Biochemist: The target is a putative DNA polymerase with exonuclease activity from Reinekea, possibly just one domain: MVNWFRKQRPAWPDARVLVLDLEMTGLNAQEDSIISAGWVVIEQGRIELSLAGHQYFQPTAMMASDVSASAHIHMITDHLLEQQGQPLGHWLQRLNGDLLADRWVFHHAPIDMAFLKMFSQRLDIVLPSVTIEDTVLLEQKRFSDLTLESQQQLSLTACRARHRLPAYRQHHALSDALATAELYLALMTDSQ

The starting minibinder is: MTPEERRAIYRYQAYMAFLNGREEEARDILRKIPGYTEEEIDRTVDDPIKFAEAADEYAELLR

Predicted structure:
């Protein structure tokens, strides 16, 4: 018998939330690789920094086209990732283990999710069943009938500024995941 | 909002529904796009990578 309530997961703030940010070599999941992941866990409506982390990954899916298009820059990046990176598959398995959550939250989910699905499939790893939420869409819903000009202000920096969150330094997946988690908390609190 | 912006928002929203296992809802959203044939909807939904790329066009419009 199919469980009709399988998608009824804990409501906020009881839901465990994994906030994710991926860095990739490009935007094409078939041709590009995941360079790193940063994550932050929200438990009982609070950020649990002890569960936050960052991981660089070994280049496991580099295609020949990456070499031809940007070989000089890619070779420098690939060398660093080979020295410091861990197998992506090991991290993906943690999503069913110590990083198991009720919700995954991204700021701009589509490409990150495409990469996660592509690489989990290639590595024969079943991703957990979770609710996917997107702070871009959550913020956009606050501005019904947004103009293009207003929608162009859906960057993480712009959304955070509207919620009076401090400026932060970009350029690292963990920092971006933390910034997204803070925005998510603001969005979920403002709905009260 | 231009037709191109409306198309981009619909494709983004459809993909988010698709990611959450609501495929028929995703297809219904895509049907709201003028000129989006059932054949084009099938090609989009049946190729998740192309679907994600279509959704990412919204980010390009926001830049």
């Amino acid at each position: 018998m199919v469980n009709w309530f399988r998608k009824q997961r804990p409501a906020w703030p009881d839901a465990r939330v994994l906030v994710l940010d991926l860095e990739m070599t490009g935007l094409n999941a078939q041709e590009d690789s995941i360079i790193s992941a940063g994550w932050v866990v929200i438990e009982q409506g609070r950020i649990e920094l002890s569960l936050a982390g960052h991981q660089y990954f070994q280049p496991t899916a580099m295609m020949a086209s990456d070499v031809s298009a940007s070989a000089h820059i890619h070779m420098i990046t690939d060398h660093l990732l080979e020295q410091q990176g861990q197998p992506l598959g090991h991290w993906l398995q943690r999503l069913n283990g110590d990083l198991l959550a009720d919700r995954w939250v991204f700021h701009h989910a589509p490409i990150d999710m495409a990469f996660l699905k592509m690489f989990s499939q290639r590595l024969d790893i079943v991703l957990p069943s979770v609710t996917i939420e997107d702070t871009v869409l959550l913020e956009q819903k606050r501005f019904s009938d947004l103009t293009l000009e207003s929608q162009q202000q859906l960057s993480l920096t712009a959304c955070r500024a509207r919620h009076r969150l401090p400026a932060y330094r970009q350029h690292h997946a963990l920092s971006d995941a933390l910034a997204t988690a803070e925005l998510y908390l603001a969005l979920m609190t403002d709905s009260q | 909002m231009t037709p191109e912006e409306r198309r981009a928002i619909y494709r983004y929203q459809a993909y988010m529904a698709f990611l959450n296992g609501r495929e028929e809802e995703a297809r219904d959203i895509l049907r709201k796009i003028p000129g989006y044939t059932e054949e084009e909807i099938d090609r989009t939904v049946d190729d998740p990578i192309k679907f994600a790329e279509a959704a990412d066009e919204y980010a390009e419009l926001l830049r």

How does it sit?

Structural biologist: Its first and fourth helices lie against the target. Binder Tyr12 and Met16 cover target Pro110, Asp134 and Leu137, while binder Asn20 hydrogen-bonds to target Ile132. All structures and outcomes here are predictions from modeled complexes, not measurements.

Biochemist: What do leucine in place of the binder's Asn20 and aspartate in place of Ala59 do to binding?

Structural biologist: They impair predicted binding severely, leaving no reliable placement. Leucine cannot make Asn20's hydrogen bond to the target backbone, and aspartate puts charge where Ala59 meets target His108. Either could be responsible.

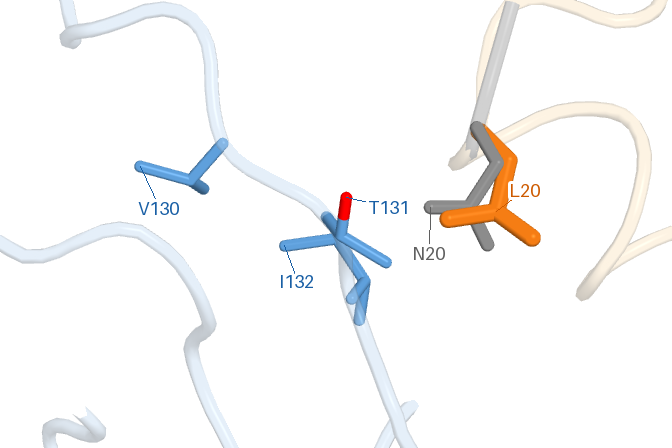
Leucine in place of Asn20, overlaid on the parent's pose near target Thr131 and Ile132, with the old side chain gray, the new orange and target residues blue. The close-ups each come from a single predicted structure, whose polar contacts are dashed; the discussion ignores those that don't recur across predictions.

Biochemist: Which binds more tightly, the parent sequence or a mutant with methionine in place of Leu61?

Structural biologist: Neither; the predictions look equivalent. Leu61 only grazes target Leu148 and Gln152, and methionine finds no lasting partner, so little seems at stake.

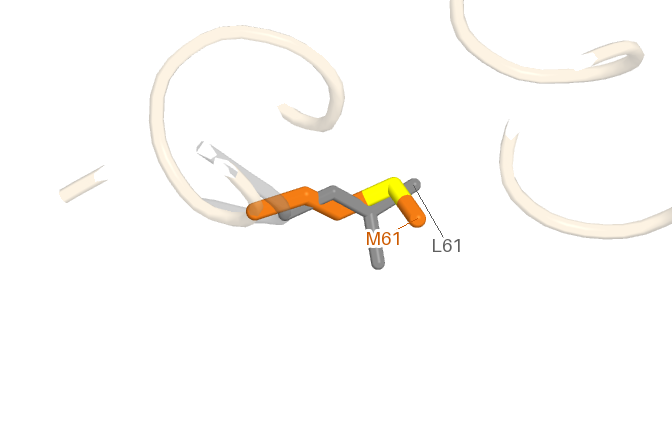
Methionine in place of Leu61, with no target residue close enough to draw.

Biochemist: What's the effect of glutamate in place of Asp56?

Structural biologist: Neutral, as predicted. Both acids rest against target Ile111, so the extra length apparently adds little.

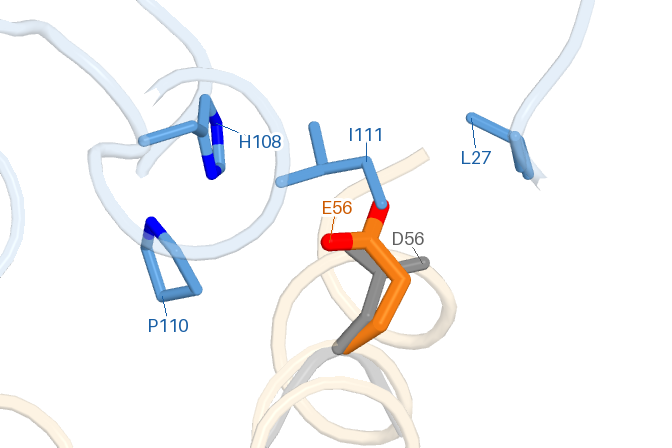
Glutamate in place of Asp56, near target His108 and Ile111.

Biochemist: Is arginine in place of Tyr12 harmful or helpful?

Structural biologist: Very harmful, apparently; the model no longer places the binder convincingly. Tyr12 nestles among target His108, Pro110 and Leu137 and hydrogen-bonds to Asp134. Arginine could pair with that acid, but probably cannot replace the ring's packing.

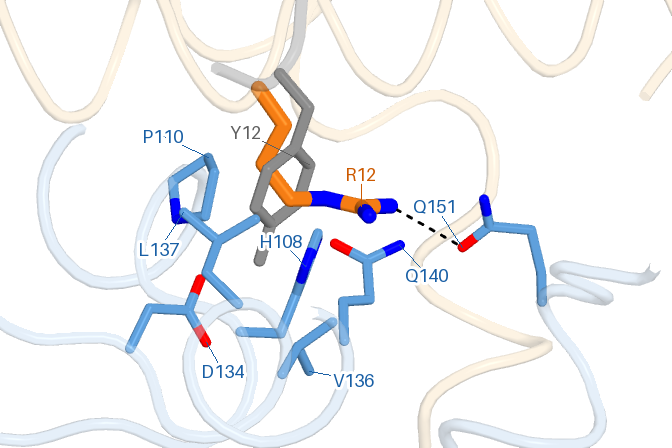
Arginine in place of Tyr12, among target His108, Pro110, Asp134 and Leu137.

Biochemist: Would a mutant with isoleucine in place of Ala52 beat the parent sequence?

Structural biologist: Probably not; it is predicted to fall short. Ala52 skims target Pro110 and Ala114. Isoleucine presses against Ala114, but binder Ile49 loses target Met118 and binder Asp56 loses Ile111, suggesting the bulk displaces the helix.

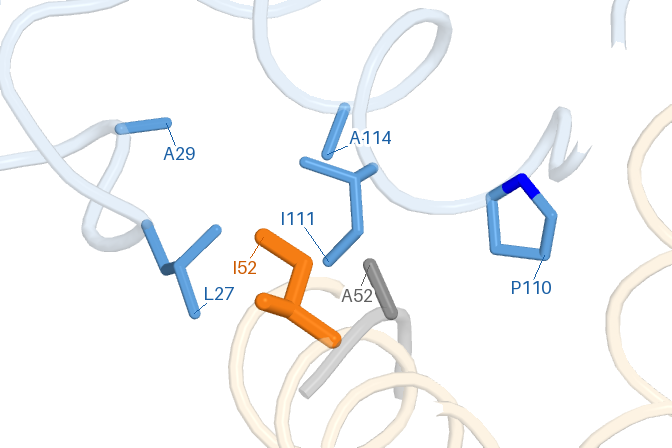
Isoleucine in place of Ala52, near target Pro110 and Ala114.

Biochemist: Would valine in place of Ile9, with alanine in place of Glu60, be an upgrade?

Structural biologist: No, a predicted downgrade. Position 9 trades target Gln151 for Leu146, and position 60 loses its faint touch on target Leu27. Valine may be too short, but the substitutions aren't separated.

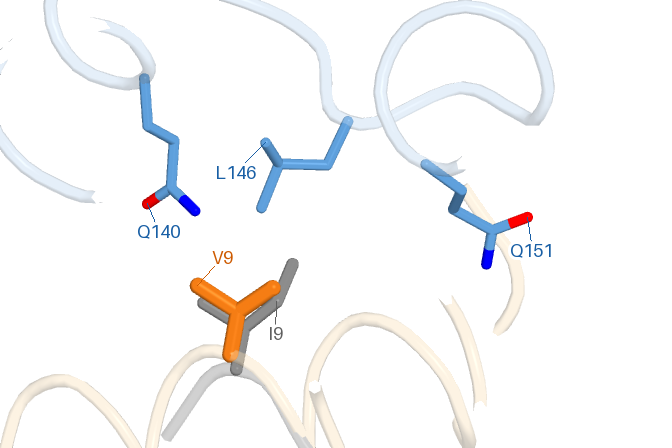
Valine in place of Ile9, near target Leu146 and Gln151.

Biochemist: What does leucine in place of Gln13 do?

Structural biologist: It impairs predicted binding. Both residues contact target Leu137, but binder Met16 loses target Pro110. The branched side chain may disturb neighboring packing despite its hydrophobic partner.

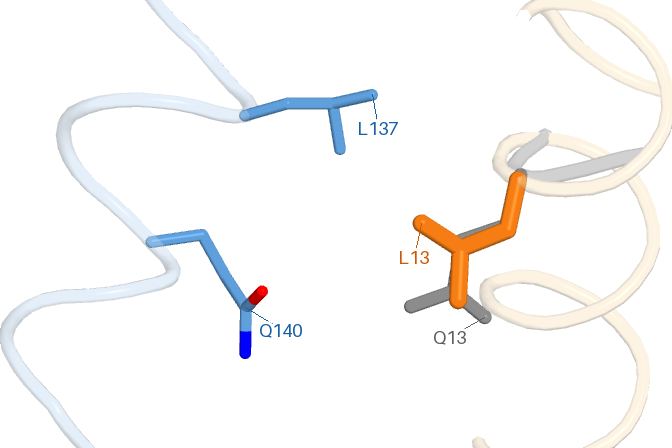
Leucine in place of Gln13, beside target Leu137 and Gln140.

Biochemist: Which binds better, the parent sequence or phenylalanine in place of Glu5?

Structural biologist: They look equivalent in the model. The ring meets target Leu148 just as glutamate does, suggesting a peripheral contact indifferent to chemistry.

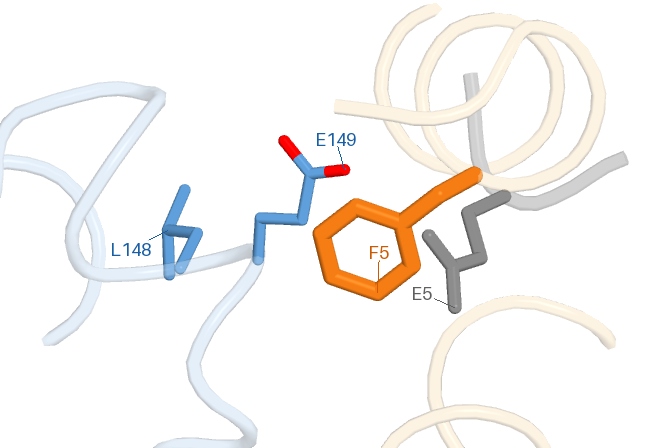
Phenylalanine in place of Glu5, near target Leu148 and Glu149.

Biochemist: And the effect of leucine in place of Ile9?

Structural biologist: Positive, by prediction, so this becomes the parent sequence. Position 9 moves from target Gln151 to Gln140, and binder Tyr12 gains target Val136, though binder Tyr58 loses Gln151. Leucine branches farther from the backbone, which may seat the helix better.

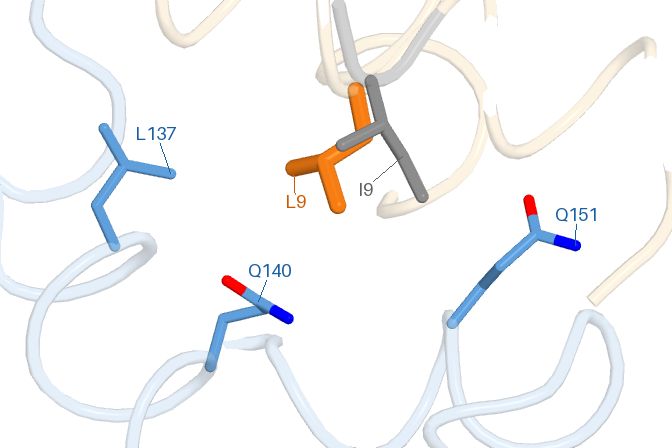
Leucine in place of Ile9, near target Gln140 and Gln151.

Biochemist: Is serine in place of Asn20 helpful or harmful?

Structural biologist: Very harmful, apparently, with no trustworthy modeled complex. Serine is polar but probably too short to reach the backbone of target Ile132. This time position 20 alone accounts for the loss.

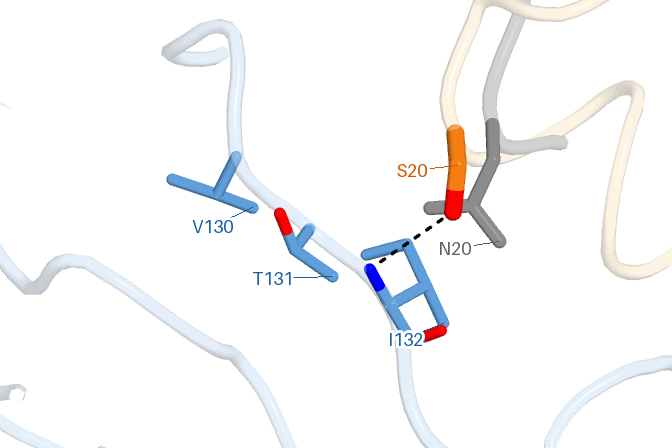
Serine in place of Asn20, near target Thr131 and Ile132.

Biochemist: Would arginine in place of Glu53 beat the parent sequence?

Structural biologist: Probably not; they're predicted to be even. Glutamate brushes target Asn28, and arginine also brushes Leu27 and Ile111. Such glancing contacts seem to tolerate charge reversal.

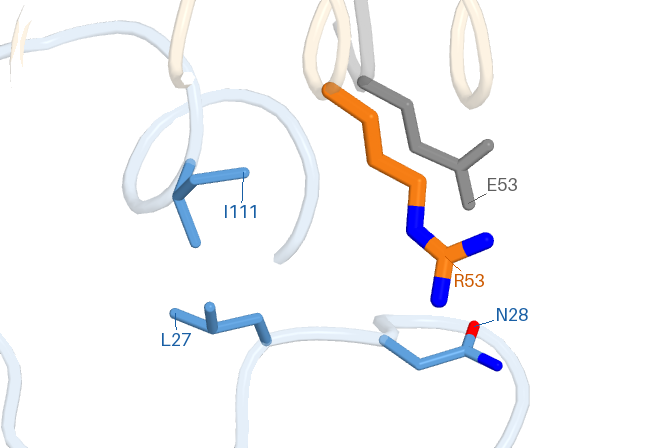
Arginine in place of Glu53, near target Leu27, Asn28 and Ile111.

Biochemist: Suppose we put alanine in place of Leu9 and aspartate in place of Gln13. An upgrade?

Structural biologist: No, a large predicted downgrade. Alanine loses target Gln140, and aspartate hardly reaches Leu137. Shortening both probably strips packing from this helix, though their shares are unknown.

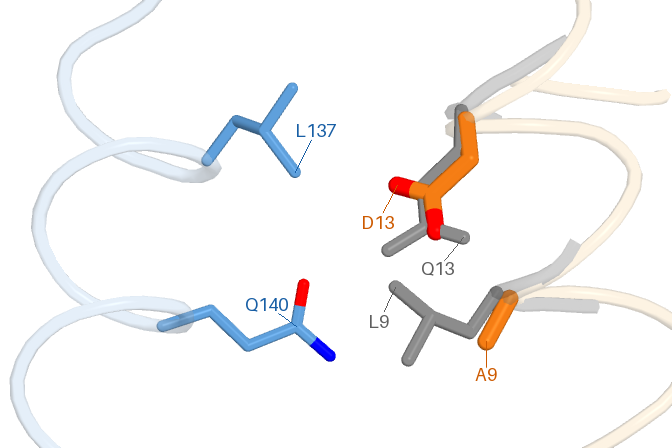
Alanine in place of Leu9 and aspartate in place of Gln13, near target Leu137 and Gln140.

Biochemist: What does tyrosine in place of Glu5 do?

Structural biologist: It leaves predicted binding essentially unchanged. Glu5 has no stable partner in this parent sequence, while tyrosine touches and hydrogen-bonds to target Gln152. An exposed bond may merely replace one to water.

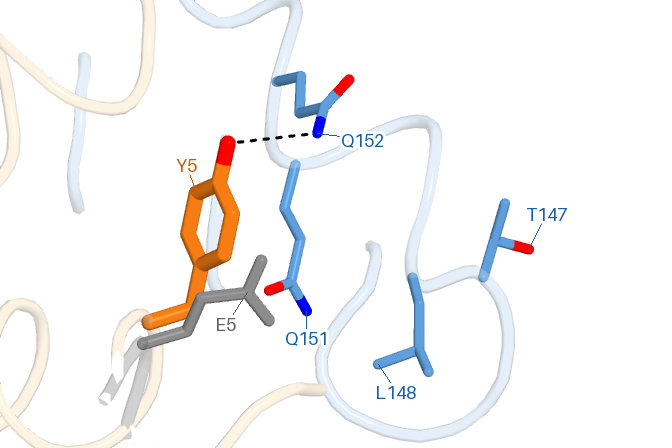
Tyrosine in place of Glu5, near target Gln151 and Gln152.

Biochemist: Which binds more tightly, the parent sequence or phenylalanine in place of Arg63?

Structural biologist: The mutant is predicted to, and it becomes the parent sequence. The terminal arginine holds nothing steadily, whereas the ring settles against target His108, Val136, Leu154 and Ser155, plausibly burying nonpolar surface. Binder Tyr12 also gains a hydrogen bond to His108.

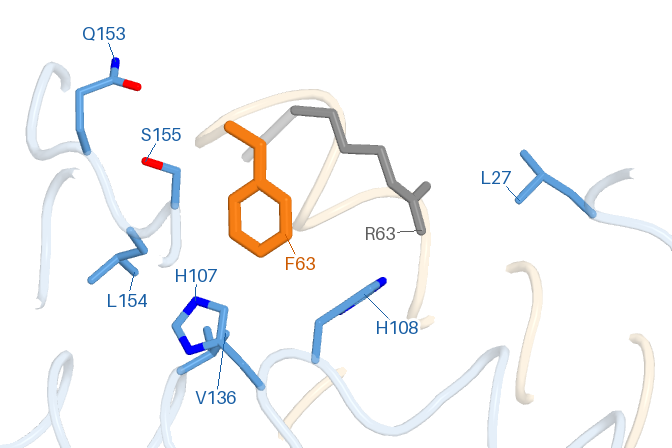
Phenylalanine in place of Arg63, among target His108, Val136, Leu154 and Ser155.

Biochemist: What's the effect of glycine in place of Arg6 with isoleucine in place of Phe63?

Structural biologist: Neutral, in the model. Arg6's salt bridge to target Asp145 disappears, while isoleucine keeps target His108, Val136 and Leu154 but not Ser155. Unless the effects cancel, neither that bridge nor an aromatic ring is essential.

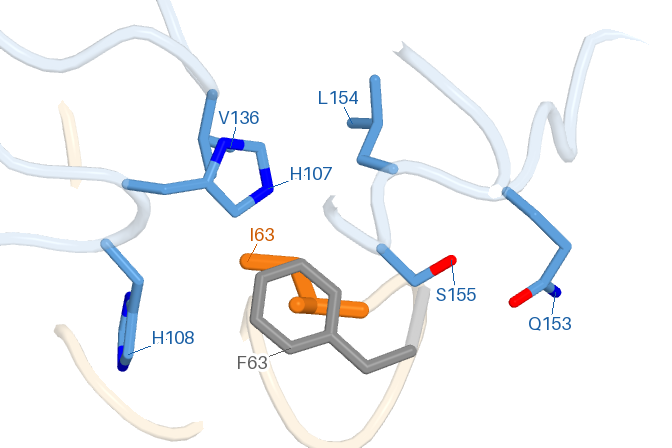
Isoleucine in place of Phe63, among target His108, Val136 and Leu154.

Biochemist: In this parent sequence, is tyrosine in place of Glu5 harmful or helpful?

Structural biologist: Neither, the prediction suggests. Glu5 now touches target Ser150; tyrosine instead meets Gln151 and hydrogen-bonds to Gln152's backbone. Binder Thr2 gains bonds to Gln151, but binder Tyr58 and Leu62 lose target Leu154, and Ala59 loses His108, perhaps offsetting the gains.

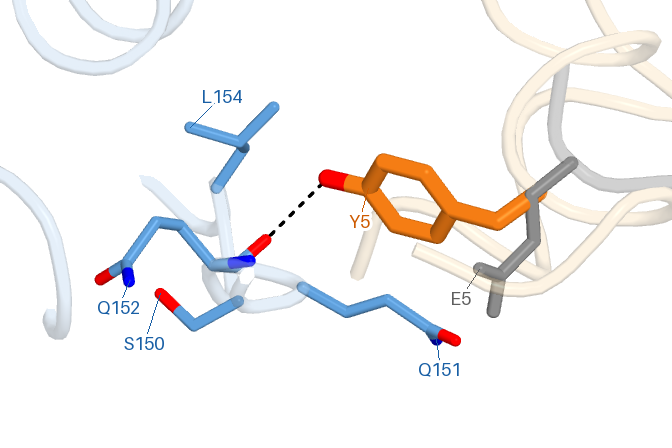
Tyrosine in place of Glu5, near target Ser150, Gln151 and Gln152.

Biochemist: Would isoleucine in place of Glu5 with leucine in place of Tyr58 beat the parent sequence?

Structural biologist: Most likely, yes; predicted binding improves, and both are kept. Position 5 loses target Ser150, and Leu58 merely skims target Val136, where tyrosine lay against Val136 and Leu154. These contacts don't explain the gain, and neither substitution can be credited alone.

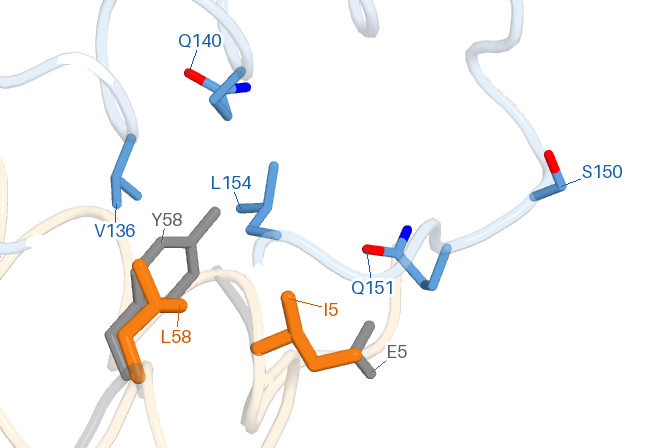
Isoleucine in place of Glu5 and leucine in place of Tyr58, near target Val136, Ser150 and Leu154.

Biochemist: Which design is best overall?

Structural biologist: That one, carrying Ile5, Leu9, Leu58 and Phe63. It is predicted to bind far better than the start, with a confidently modeled interface: MTPEIRRALYRYQAYMAFLNGREEEARDILRKIPGYTEEEIDRTVDDPIKFAEAADELAELLF

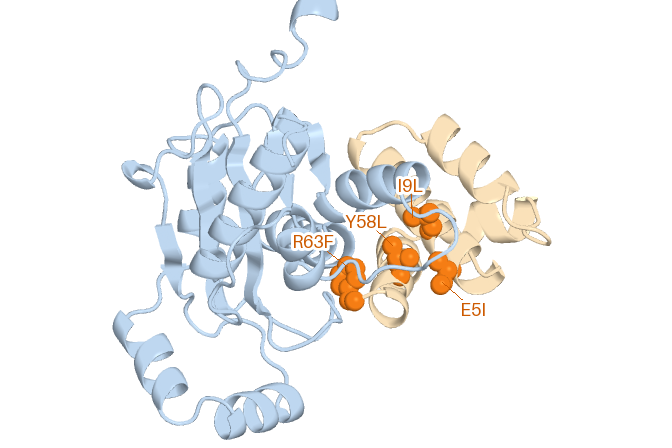
The final complex, with the target pale blue, the binder pale orange and side chains differing from the start as orange spheres.

Biochemist: So what does this target want from a binder?

Structural biologist: The predictions favor keeping binder Tyr12, with its ring on target Pro110 and hydrogen bonds to His108 and Asp134, and Asn20, whose amide reaches Ile132's backbone. Binder Met16 and Leu19 add nonpolar packing near target Leu137 and Met113 respectively, though neither is varied here. The models prefer leucine at binder position 9 against target Gln140, glutamine at 13 against Leu137, and a large hydrophobic residue at 63 against His108, Val136 and Leu154.

They disfavor arginine at 12, serine at 20, leucine at 13, added bulk at 52, and shortening 9 and 13 together. Lone substitutions at 5, 53, 56 and 61 make little predicted difference, so an extra contact at the rim is not enough reason to expect tighter binding.